User: The target is a tetratricopeptide repeat protein from Pseudomonadota: MRQVLEKLLQDGKDDALLRFTLGSICLQEADLETALAHVERAIAFDPDYSAAWKLRGAILHKLARFEEAIQVWREGRAVAERKGDLQAAKEIGVFLKRLERQCIAANRND
The starting antibody Fv, with its heavy and light chains each numbered sequentially, is: VH: QVQLQQPGAEVVKPGASVRLSCKASGYTFTSRYMNWVKQRPGQGLEWIGNIDPGNGYINHNEKFKSKATLTADTSSSTAYMQLSSLTSDDSAVYYCARSGRGMSPFKYWGQGTTLTVSS VL: DVQMTQSPASLSVSVGETVTITCRASENIYNALAWYQQKQGKSPQLLVYAASYLAAGVPSRFSGSGSGTQYSLKINSLQSEDFGSYYCQHDFKKPYTFGSGTKLEIK

Predicted structure:
């Protein structure tokens, strides 16, 4: 599957959906830096792509880049809210709240 | 016993560049962002930007993007800020401050370097 | 950019009084706010983070509150060591700007 989609990129079929799909597959394969690069391009093509914002934060969280994950999810929630994607806003909000609570607790013990 | 060590003072001429240092100890240097904060005499605090020493990722305050260059040397656990094309407006105390997890809060601060730009 | 409006700019008060300092953000910052104390000639010191969480070692007479765009720092029963300058700072999105500060002086 991944190789087929990468050939589509080579053939010039670059768009938000292809980049998001490649980002998801790379994440499944634990190729985290490649996954991040793809999903960043998906957002560059479509800044209103709520699912891509959610995925970008998840990749950063798995990389333990928690400050960046928080910032991306805050923006992703705002994007989802502006376009009326209430389900995406709720899902991003849950992930964001969990990570913020983790960071608050860690900072108390610092 | 987290400590951030900064030189106390620097005196430089207008138009020059200076590199300010912040040596960290008492924690894993690559685990937290290092921030830089400017304070002119009798004035408030301005956030300049920060760096993740583990991967070199930088966040700038756009106001300072052309003025300040942030780097980190993991082998010496030292963060650096280079200030270019110095003018009298750059005369200030510059603090380094370590982020908490998730960015805020700045629990640990250096003692600050007083930069004087004087002809 | 998120602008932080801090008030009052200065306050002259006596030991034992209760003081409230406020910060207003130009947009919702979702409790991403810290408070710092700075004594003359010293580095800032953290008091409160995430709007309402007291930093370790900070006396319980300090408390933070607020939500949305409006946040406050309260000092109950002011002590002599509490005089100095106070700053809020948001970390909601870059740049992570500080409020203009409040100078707390002995009356």
């Amino acid at each position: 599957m991944r190789q087929v989609l990468e050939k589509l990129l080579q053939d010039g079929k670059d768009d938000a959906l292809l980049r998001f799909t490649l980002g998801s597959i790379c994440l499944q394969e634990a190729d985290l830096e490649t996954a991040l690069a793809h999903v960043e391009r998906a957002i560059a093509f479509d800044p209103d792509y709520s699912a891509a914002w959610k995925l970008r934060g998840a990749i950063l969280h798995k990389l333990a880049r928690f400050e960046e994950a928080i910032q991306v999810w805050r923006e992703g929630r705002a994007v989802a809210e502006r376009k009326g994607d209430l389900q995406a806003a709720k899902e991003i909000g849950v992930f964001l709240k969990r990570l913020e609570r983790q960071c608050i607790a860690a900072n108390r013990n610092d | 016993q987290v400590q951030l060590q900064q030189p106390g003072a620097e005196v430089v001429k207008p138009g020059a560049s200076v590199r300010l240092s912040c040596k960290a100890s008492g924690y894993t240097f690559t685990s937290r962002y290092m921030n830089w904060v400017k304070q002119r005499p009798g004035q408030g605090l301005e956030w300049i930007g920060n760096i993740d020493p583990g991967n070199g990722y930088i966040n700038h305050n756009e106001k300072f993007k052309s003025k300040a260059t942030l780097t980190a040397d993991t082998s010496s656990s030292t963060a650096y800020m280079q200030l270019s094309s110095l003018t009298s407006d750059d005369s200030a105390v510059y603090y380094c401050a370590r982020s908490g997890r998730g960015m805020s809060p700045f629990k640990y601060w250096g003692q600050g370097t007083t930069l004087t730009v004087s002809s | 950019d998120v602008q932080m409006t801090q008030s009052p700019a200065s306050l002259s008060v006596s030991v034992g009084e209760t003081v409230t300092i406020t910060c207003r953000a130009s947009e919702n910052i979702y409790n991403a706010l810290a408070w710092y104390q700075q004594k003359q000639g010293k580095s800032p010191q953290l008091l409160v983070y995430a709007a309402s969480y007291l930093a370790a070692g900070v006396p319980s007479r300090f408390s933070g509150s607020g939500s949305g765009t409006q946040y406050s720092l309260k000092i109950n029963s002011l002590q002599s060591e509490d005089f100095g300058s106070y700053y809020c700072q948001h970390d909601f999105k870059k740049p992570y700007t500080f409020g203009s500060g409040t100078k707390l002086e002995i009356k």

Model: All structures and outcomes discussed here are predictions from a structural model, unverified by measurement.

User: Does light K94->Y make the antibody bind the target better?

Model: Yes, predicted binding goes up. In CDR-L3, the lysine only grazes target Q71, whereas the tyrosine rests against it. Heavy M103 also replaces heavy R101 against target C103. The gain may come from the ring's packing or from removing the lysine. This candidate becomes the parent, the design on which further substitutions are made.

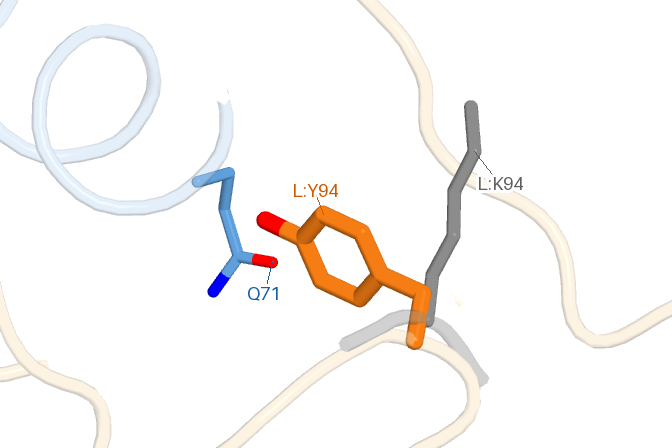
Light K94->Y beside target Q71, with the old side chain gray, the new one orange and the target's residues blue. Only one of the repeated predictions is pictured each time, with dashes for its possible hydrogen bonds; the text counts only contacts that most of the models share.

User: Explain briefly how heavy P105->I changes binding.

Model: It erodes predicted binding. The CDR-H3 proline has no stable contact, while isoleucine reaches target N107, and heavy S104 gains a hydrogen bond to target E67. However, heavy Y33 loses its packing against target E67, as does light Y94 against target Q71. Those losses may outweigh the gains in this setting, and the parent stays.

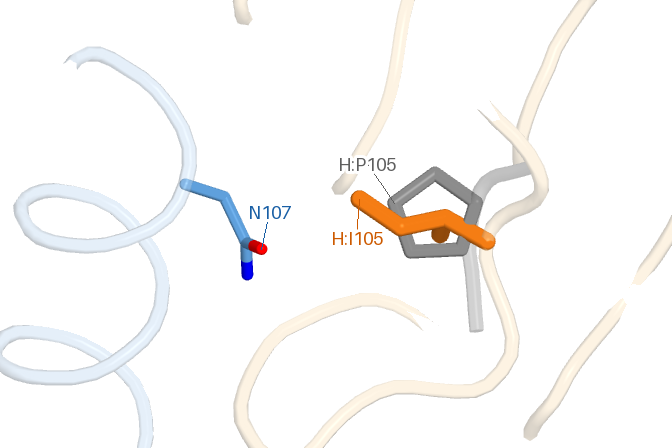
Heavy P105->I beside target N107.

User: Is heavy M103->L an improvement or a regression over the parent?

Model: A predicted regression, so methionine stays. This CDR-H3 residue lies against target E100, C103 and I104. Leucine keeps the latter two but misses E100, and heavy K107 no longer leans on target D110. Although both side chains are hydrophobic, the longer, unbranched methionine probably follows the helix surface better.

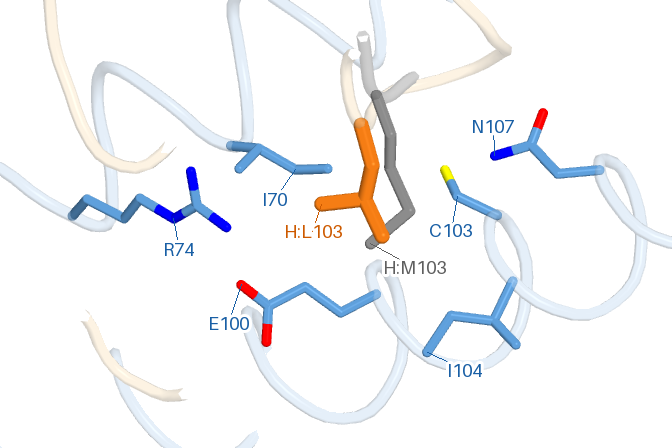
Heavy M103->L among target residues including E100, C103 and I104.

User: Is the effect of heavy R32->T with heavy Y108->S on affinity positive, negative or null?

Model: Strongly negative in the prediction, and neither is kept. In the parent, heavy R32 in CDR-H1 forms a salt bridge with target D110, which heavy Y108 in CDR-H3 only brushes. The candidate cannot be placed reliably on the target, so its contacts are unknown. Losing the charge pair is a plausible cause, but the tyrosine could also support the loop.

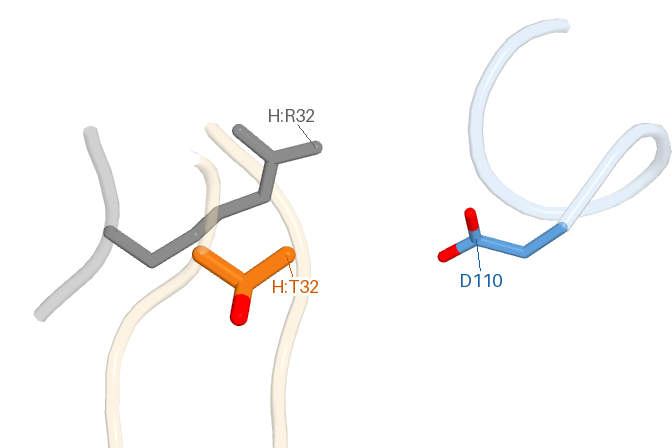
Heavy R32->T with target D110.

User: Does heavy R101->F improve binding?

Model: No, it is predicted to bind far worse and is dropped. The CDR-H3 arginine lies against target F66 and A106. Phenylalanine sits against target C103, A106 and N107 instead, keeping the backbone hydrogen bond to N107. A rigid ring may fit less well beside target F66 than a flexible polar chain, though the contacts hardly explain so large a loss.

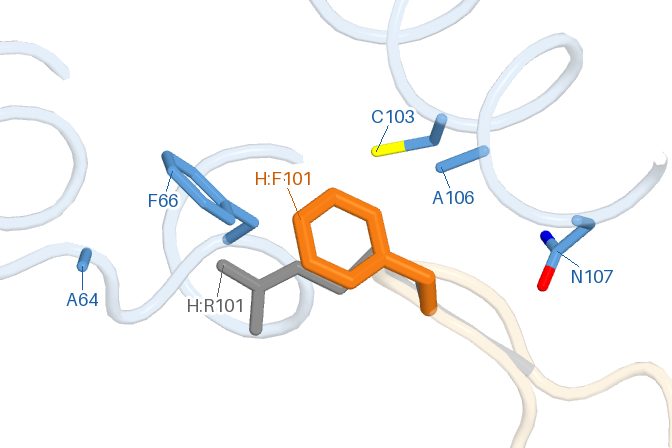
Heavy R101->F near target F66, C103, A106 and N107.

User: How does binding change with heavy Y57->N and light F92->Y?

Model: The pair boosts predicted binding and gives the new parent. In CDR-H2, asparagine largely gives up the tyrosine's contact with target E68. In CDR-L3, the new tyrosine behaves like phenylalanine, lying against target R74 with backbone hydrogen bonds to target Q71 and R74. Heavy K107 loses its packing against target D110. These contacts do not explain the gain, and neither substitution can be credited alone.

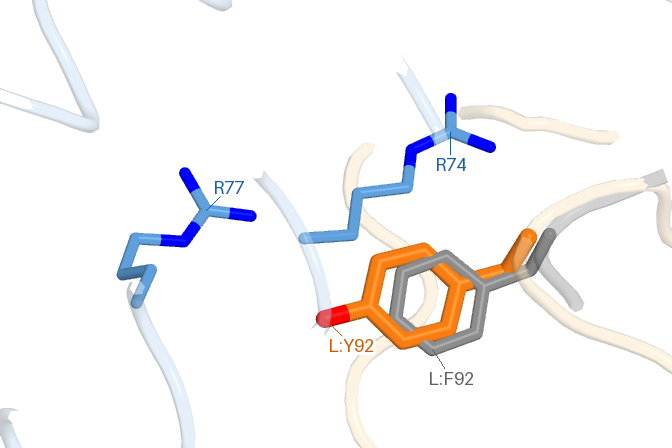
Light F92->Y beside target R74 and R77.

User: Is light Y53->Q with light Y94->H an improvement or a regression?

Model: Neither; its predicted binding is on par, and the parent stays. In CDR-L2, glutamine still touches target I104 and replaces the ring's packing against target R108 with a hydrogen bond. Light Y94 hydrogen-bonds to target E67 and rests on Q71 in this parent, while histidine only skims them. The changes could each be minor, or could offset one another.

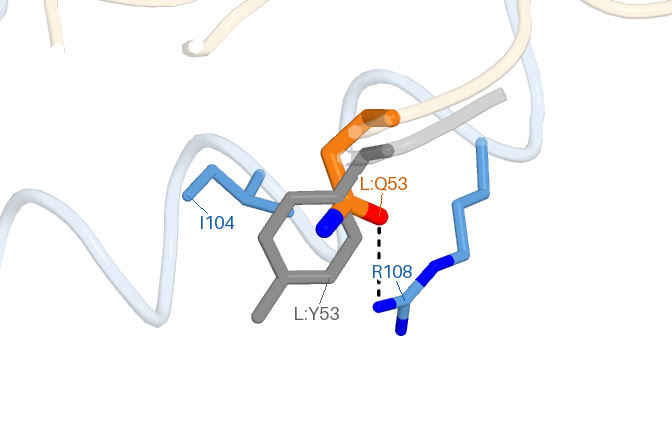
Light Y53->Q beside target I104 and R108.

User: Do heavy R98->M and heavy G100->R have a positive, negative or null effect?

Model: A very negative one on computed affinity, so both are discarded. In the parent's CDR-H3, heavy R98 pairs with the charge of target D110, and heavy G100 lightly touches target N107. No dependable bound arrangement emerges for the candidate. Methionine cannot form the salt bridge, and arginine may crowd the space around the glycine, but their effects cannot be separated.

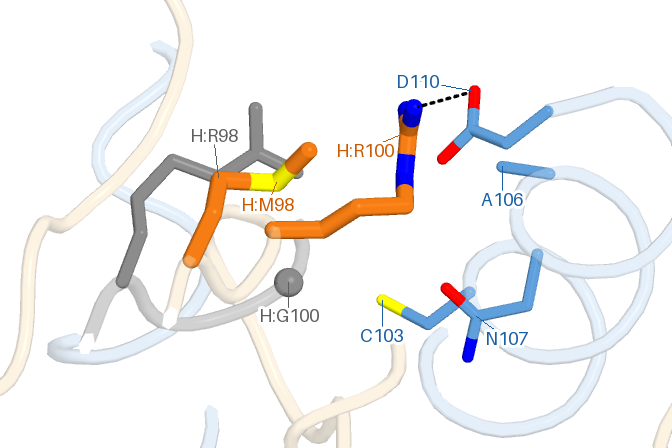
Heavy R98->M and G100->R with target C103, A106, N107 and D110.

User: Does combining heavy P105->I with light Y30->E make binding better?

Model: Yes, modelled binding rises, and this candidate becomes the parent. In CDR-L1, glutamate turns the tyrosine's packing against target R77 into a salt bridge, despite lying near the like-charged target E100. Heavy I105 settles against target N107, which proline only grazes. Heavy S104 bonds to target E67 through backbone and side chain, and heavy K107 regains its packing against target D110.

In exchange, target E67 loses the packing of heavy Y33 and the hydrogen bond from light Y94, and light D91 loses its backbone bond to target R74. Since the isoleucine alone is unfavorable in an earlier parent, the salt bridge is a likely contributor, but the glutamate is not tested by itself.

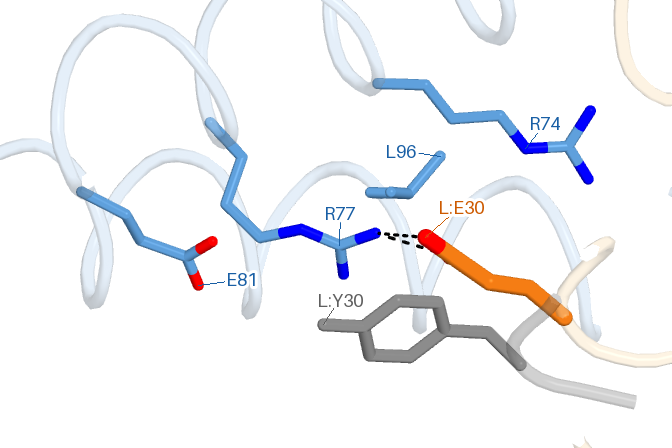
Light Y30->E with target R74, R77, E81 and L96.

User: What does heavy G102->F do to binding?

Model: It sharply erodes predicted binding, so glycine stays. This CDR-H3 glycine sits just within reach of target F66, E67, I70 and C103. Phenylalanine presses against target F66, C103 and A106, but heavy R101 loses its own contact with F66. The ring may displace its neighbor, or the loop may need glycine's backbone freedom.

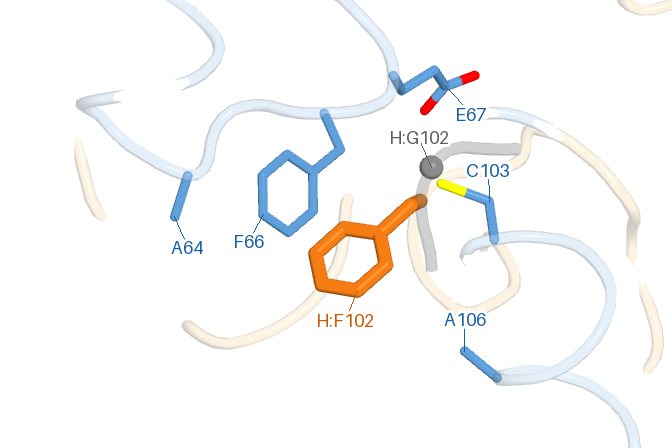
Heavy G102->F near target F66, E67, C103 and A106.

User: Is heavy G100->P with heavy G102->E a step forward or back from the parent?

Model: A large step back in predicted binding, and the parent stands. Heavy G100 makes only glancing contact with target N107 and D110, as heavy G102 does around target F66 and E67. The candidate's placement is too uncertain to read contacts from. Proline restricts the backbone and glutamate could bring a negative charge near target E67, so either might disturb CDR-H3.

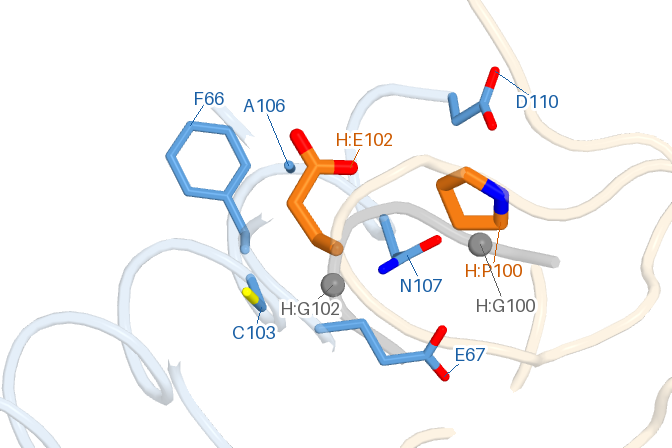
Heavy G100->P and G102->E with target F66, E67, C103, A106, N107 and D110.

User: For light Y49->G with light Y92->W, is the effect positive, negative or null?

Model: Strongly negative for expected affinity, and neither is retained. Light Y49, a framework residue, covers target I104 and N107 and hydrogen-bonds to the backbone of target I104 and R108. Glycine keeps none of this. Tryptophan preserves light Y92's packing and backbone bond with target R74. Contacts also shift elsewhere, including heavy K107's packing against target D110, which is lost. Removing light Y49 is the likelier cause, though it is not isolated.

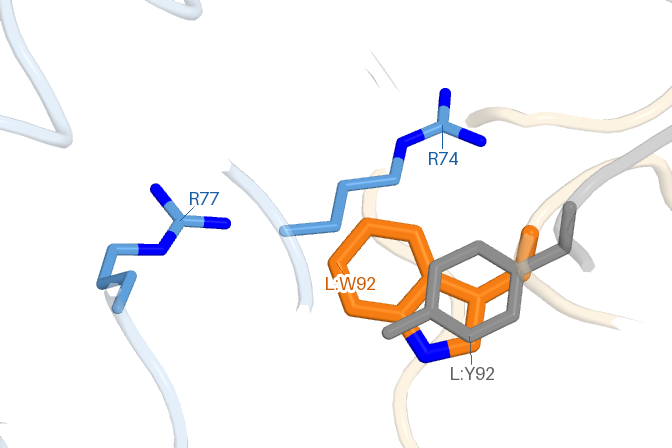
Light Y92->W beside target R74 and R77.

User: Does heavy R101->Q make the antibody bind better?

Model: No, predicted binding stays about the same, and the parent keeps arginine. Glutamine reproduces its packing against target F66 and A106 and its backbone hydrogen bond to target N107. Together with the phenylalanine result, this suggests that a flexible polar side chain matters more here than a positive charge.

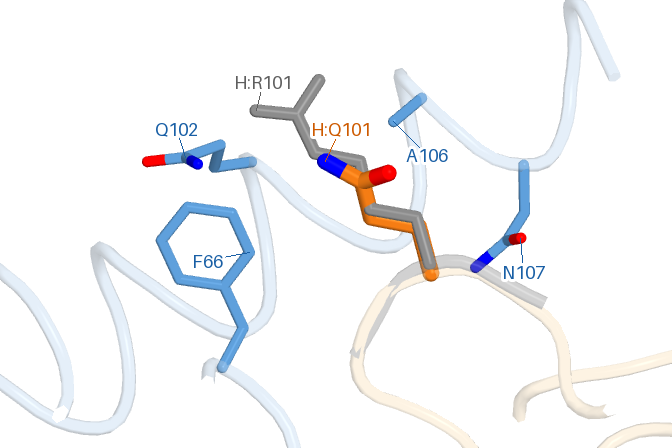
Heavy R101->Q with target F66, Q102, A106 and N107.

User: Explain how heavy D52->R with heavy S104->K changes binding.

Model: It weakens modelled binding and is not kept. In CDR-H2, arginine removes a like-charge pairing with target E68 but scarcely reaches target E67. In CDR-H3, lysine lies against E67 without serine's hydrogen bonds. Heavy Y33 also loses its bond to target E68, and light Y96 its bond to target E67. Added positive charge apparently does not compensate for well-placed hydrogen bonds on this acidic patch.

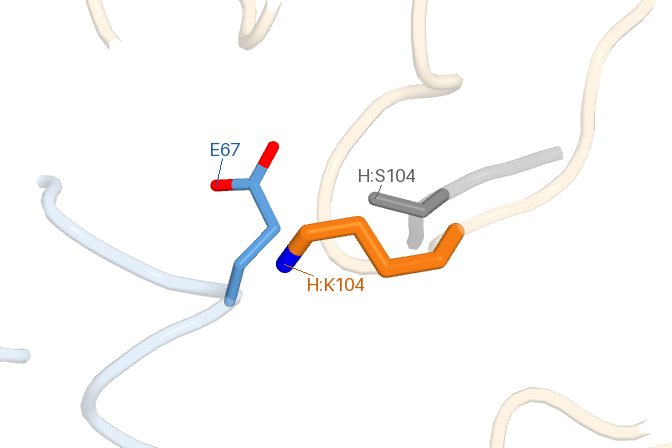
Heavy S104->K beside target E67.

User: Is heavy N55->Q with light Y94->H an improvement or a regression?

Model: Neither; it is predicted to match the parent, which stays. The longer glutamine in CDR-H2 rests on target R65, which asparagine only brushes. At light 94, both tyrosine and histidine make little contact. Light D91 regains its backbone bond to target R74, but heavy Y33, R101 and S104 lose contacts with target E68, F66 and E67, respectively. Gains and losses may cancel.

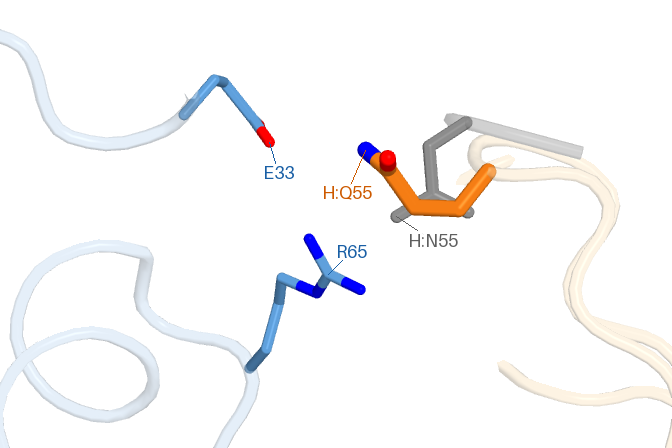
Heavy N55->Q near target E33 and R65.

User: Is the effect of heavy N57->K with light Y94->G positive, negative or null?

Model: About null for predicted affinity, so the parent is unchanged. Lysine lies against target E68, closer than asparagine does, but forms no salt bridge. Glycine replaces a ring that only skims target E67 and Q71. Light D91 regains its backbone bond to target R74, while target E67 loses bonds with light Y96 and the heavy S104 backbone. The ring at light 94 thus appears dispensable in this combination.

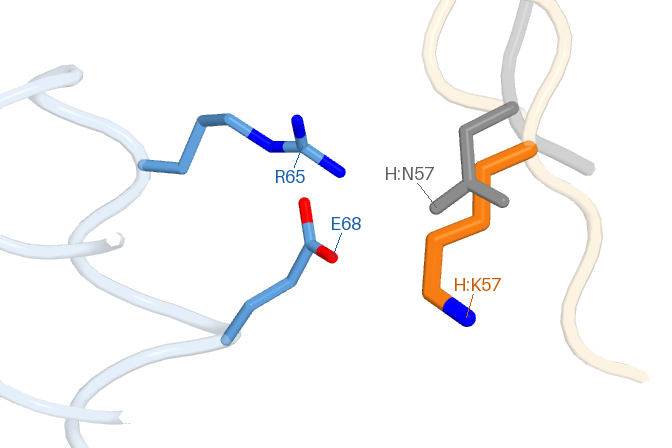
Heavy N57->K near target R65 and E68.

User: Do heavy R98->N and light Y96->N improve binding?

Model: No, predicted binding is far worse, and both are rejected. Heavy R98 forms a salt bridge with target D110, and light Y96 in CDR-L3 hydrogen-bonds to target E67 and Q71. Neither asparagine holds a lasting contact, probably because it is too short. Heavy Y33 also loses its bond to target E68, and heavy R101 its packing against target A106. New contacts from light K93 to target Q71 and light Y94 to target E67 do not appear to compensate.

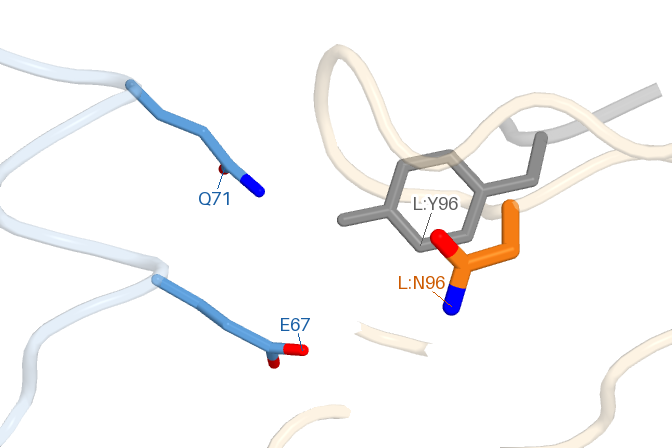
Light Y96->N with target E67 and Q71.

User: Which candidate is best overall?

Model: The one carrying heavy Y57->N and P105->I with light Y30->E, F92->Y and K94->Y. It is predicted to bind far better than the start, with a confidently modelled interface.

Its sequence is: VH: QVQLQQPGAEVVKPGASVRLSCKASGYTFTSRYMNWVKQRPGQGLEWIGNIDPGNGNINHNEKFKSKATLTADTSSSTAYMQLSSLTSDDSAVYYCARSGRGMSIFKYWGQGTTLTVSS VL: DVQMTQSPASLSVSVGETVTITCRASENIENALAWYQQKQGKSPQLLVYAASYLAAGVPSRFSGSGSGTQYSLKINSLQSEDFGSYYCQHDYKYPYTFGSGTKLEIK

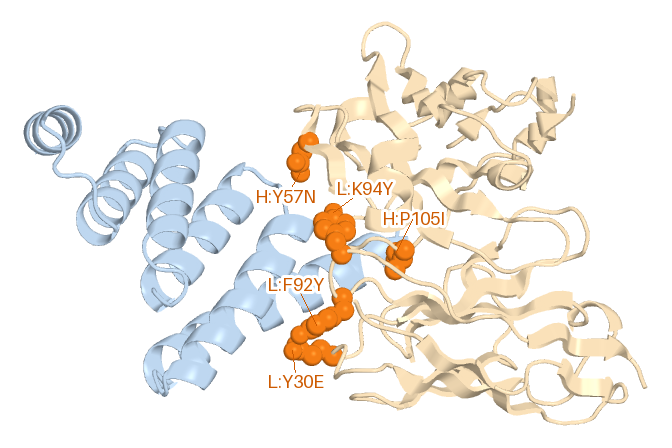
The final complex, with the target pale blue, the antibody pale orange and the side chains that differ from the start as orange spheres.

User: What does this target want from a binder?

Model: The predictions favor positive side chains around target D110, supplied by heavy R32, R98 and K107. Along target C103, I104 and N107, they favor a flexible methionine at heavy 103 and a tyrosine at light 49 that both packs and hydrogen-bonds. Beside target F66 and A106, heavy 101 suits arginine or glutamine.

Target E67, E68 and Q71 appear best served by the hydroxyl-bearing heavy Y33, heavy S104 and light Y96, and target R74 by an aromatic residue at light 92. Glutamate at light 30, facing target R77, is favored together with isoleucine at heavy 105. Heavy 55 and 57 and light 53 and 94 look more tolerant, judging from paired substitutions.

The predictions argue against phenylalanine at heavy 101 or 102, leucine at heavy 103, and adding positive charge at heavy 52 and 104 together. They also favor keeping the glycines at heavy 100 and 102 and not shortening heavy R32, heavy R98, light Y49 or light Y96, although most of that evidence comes from pairs whose effects cannot be separated.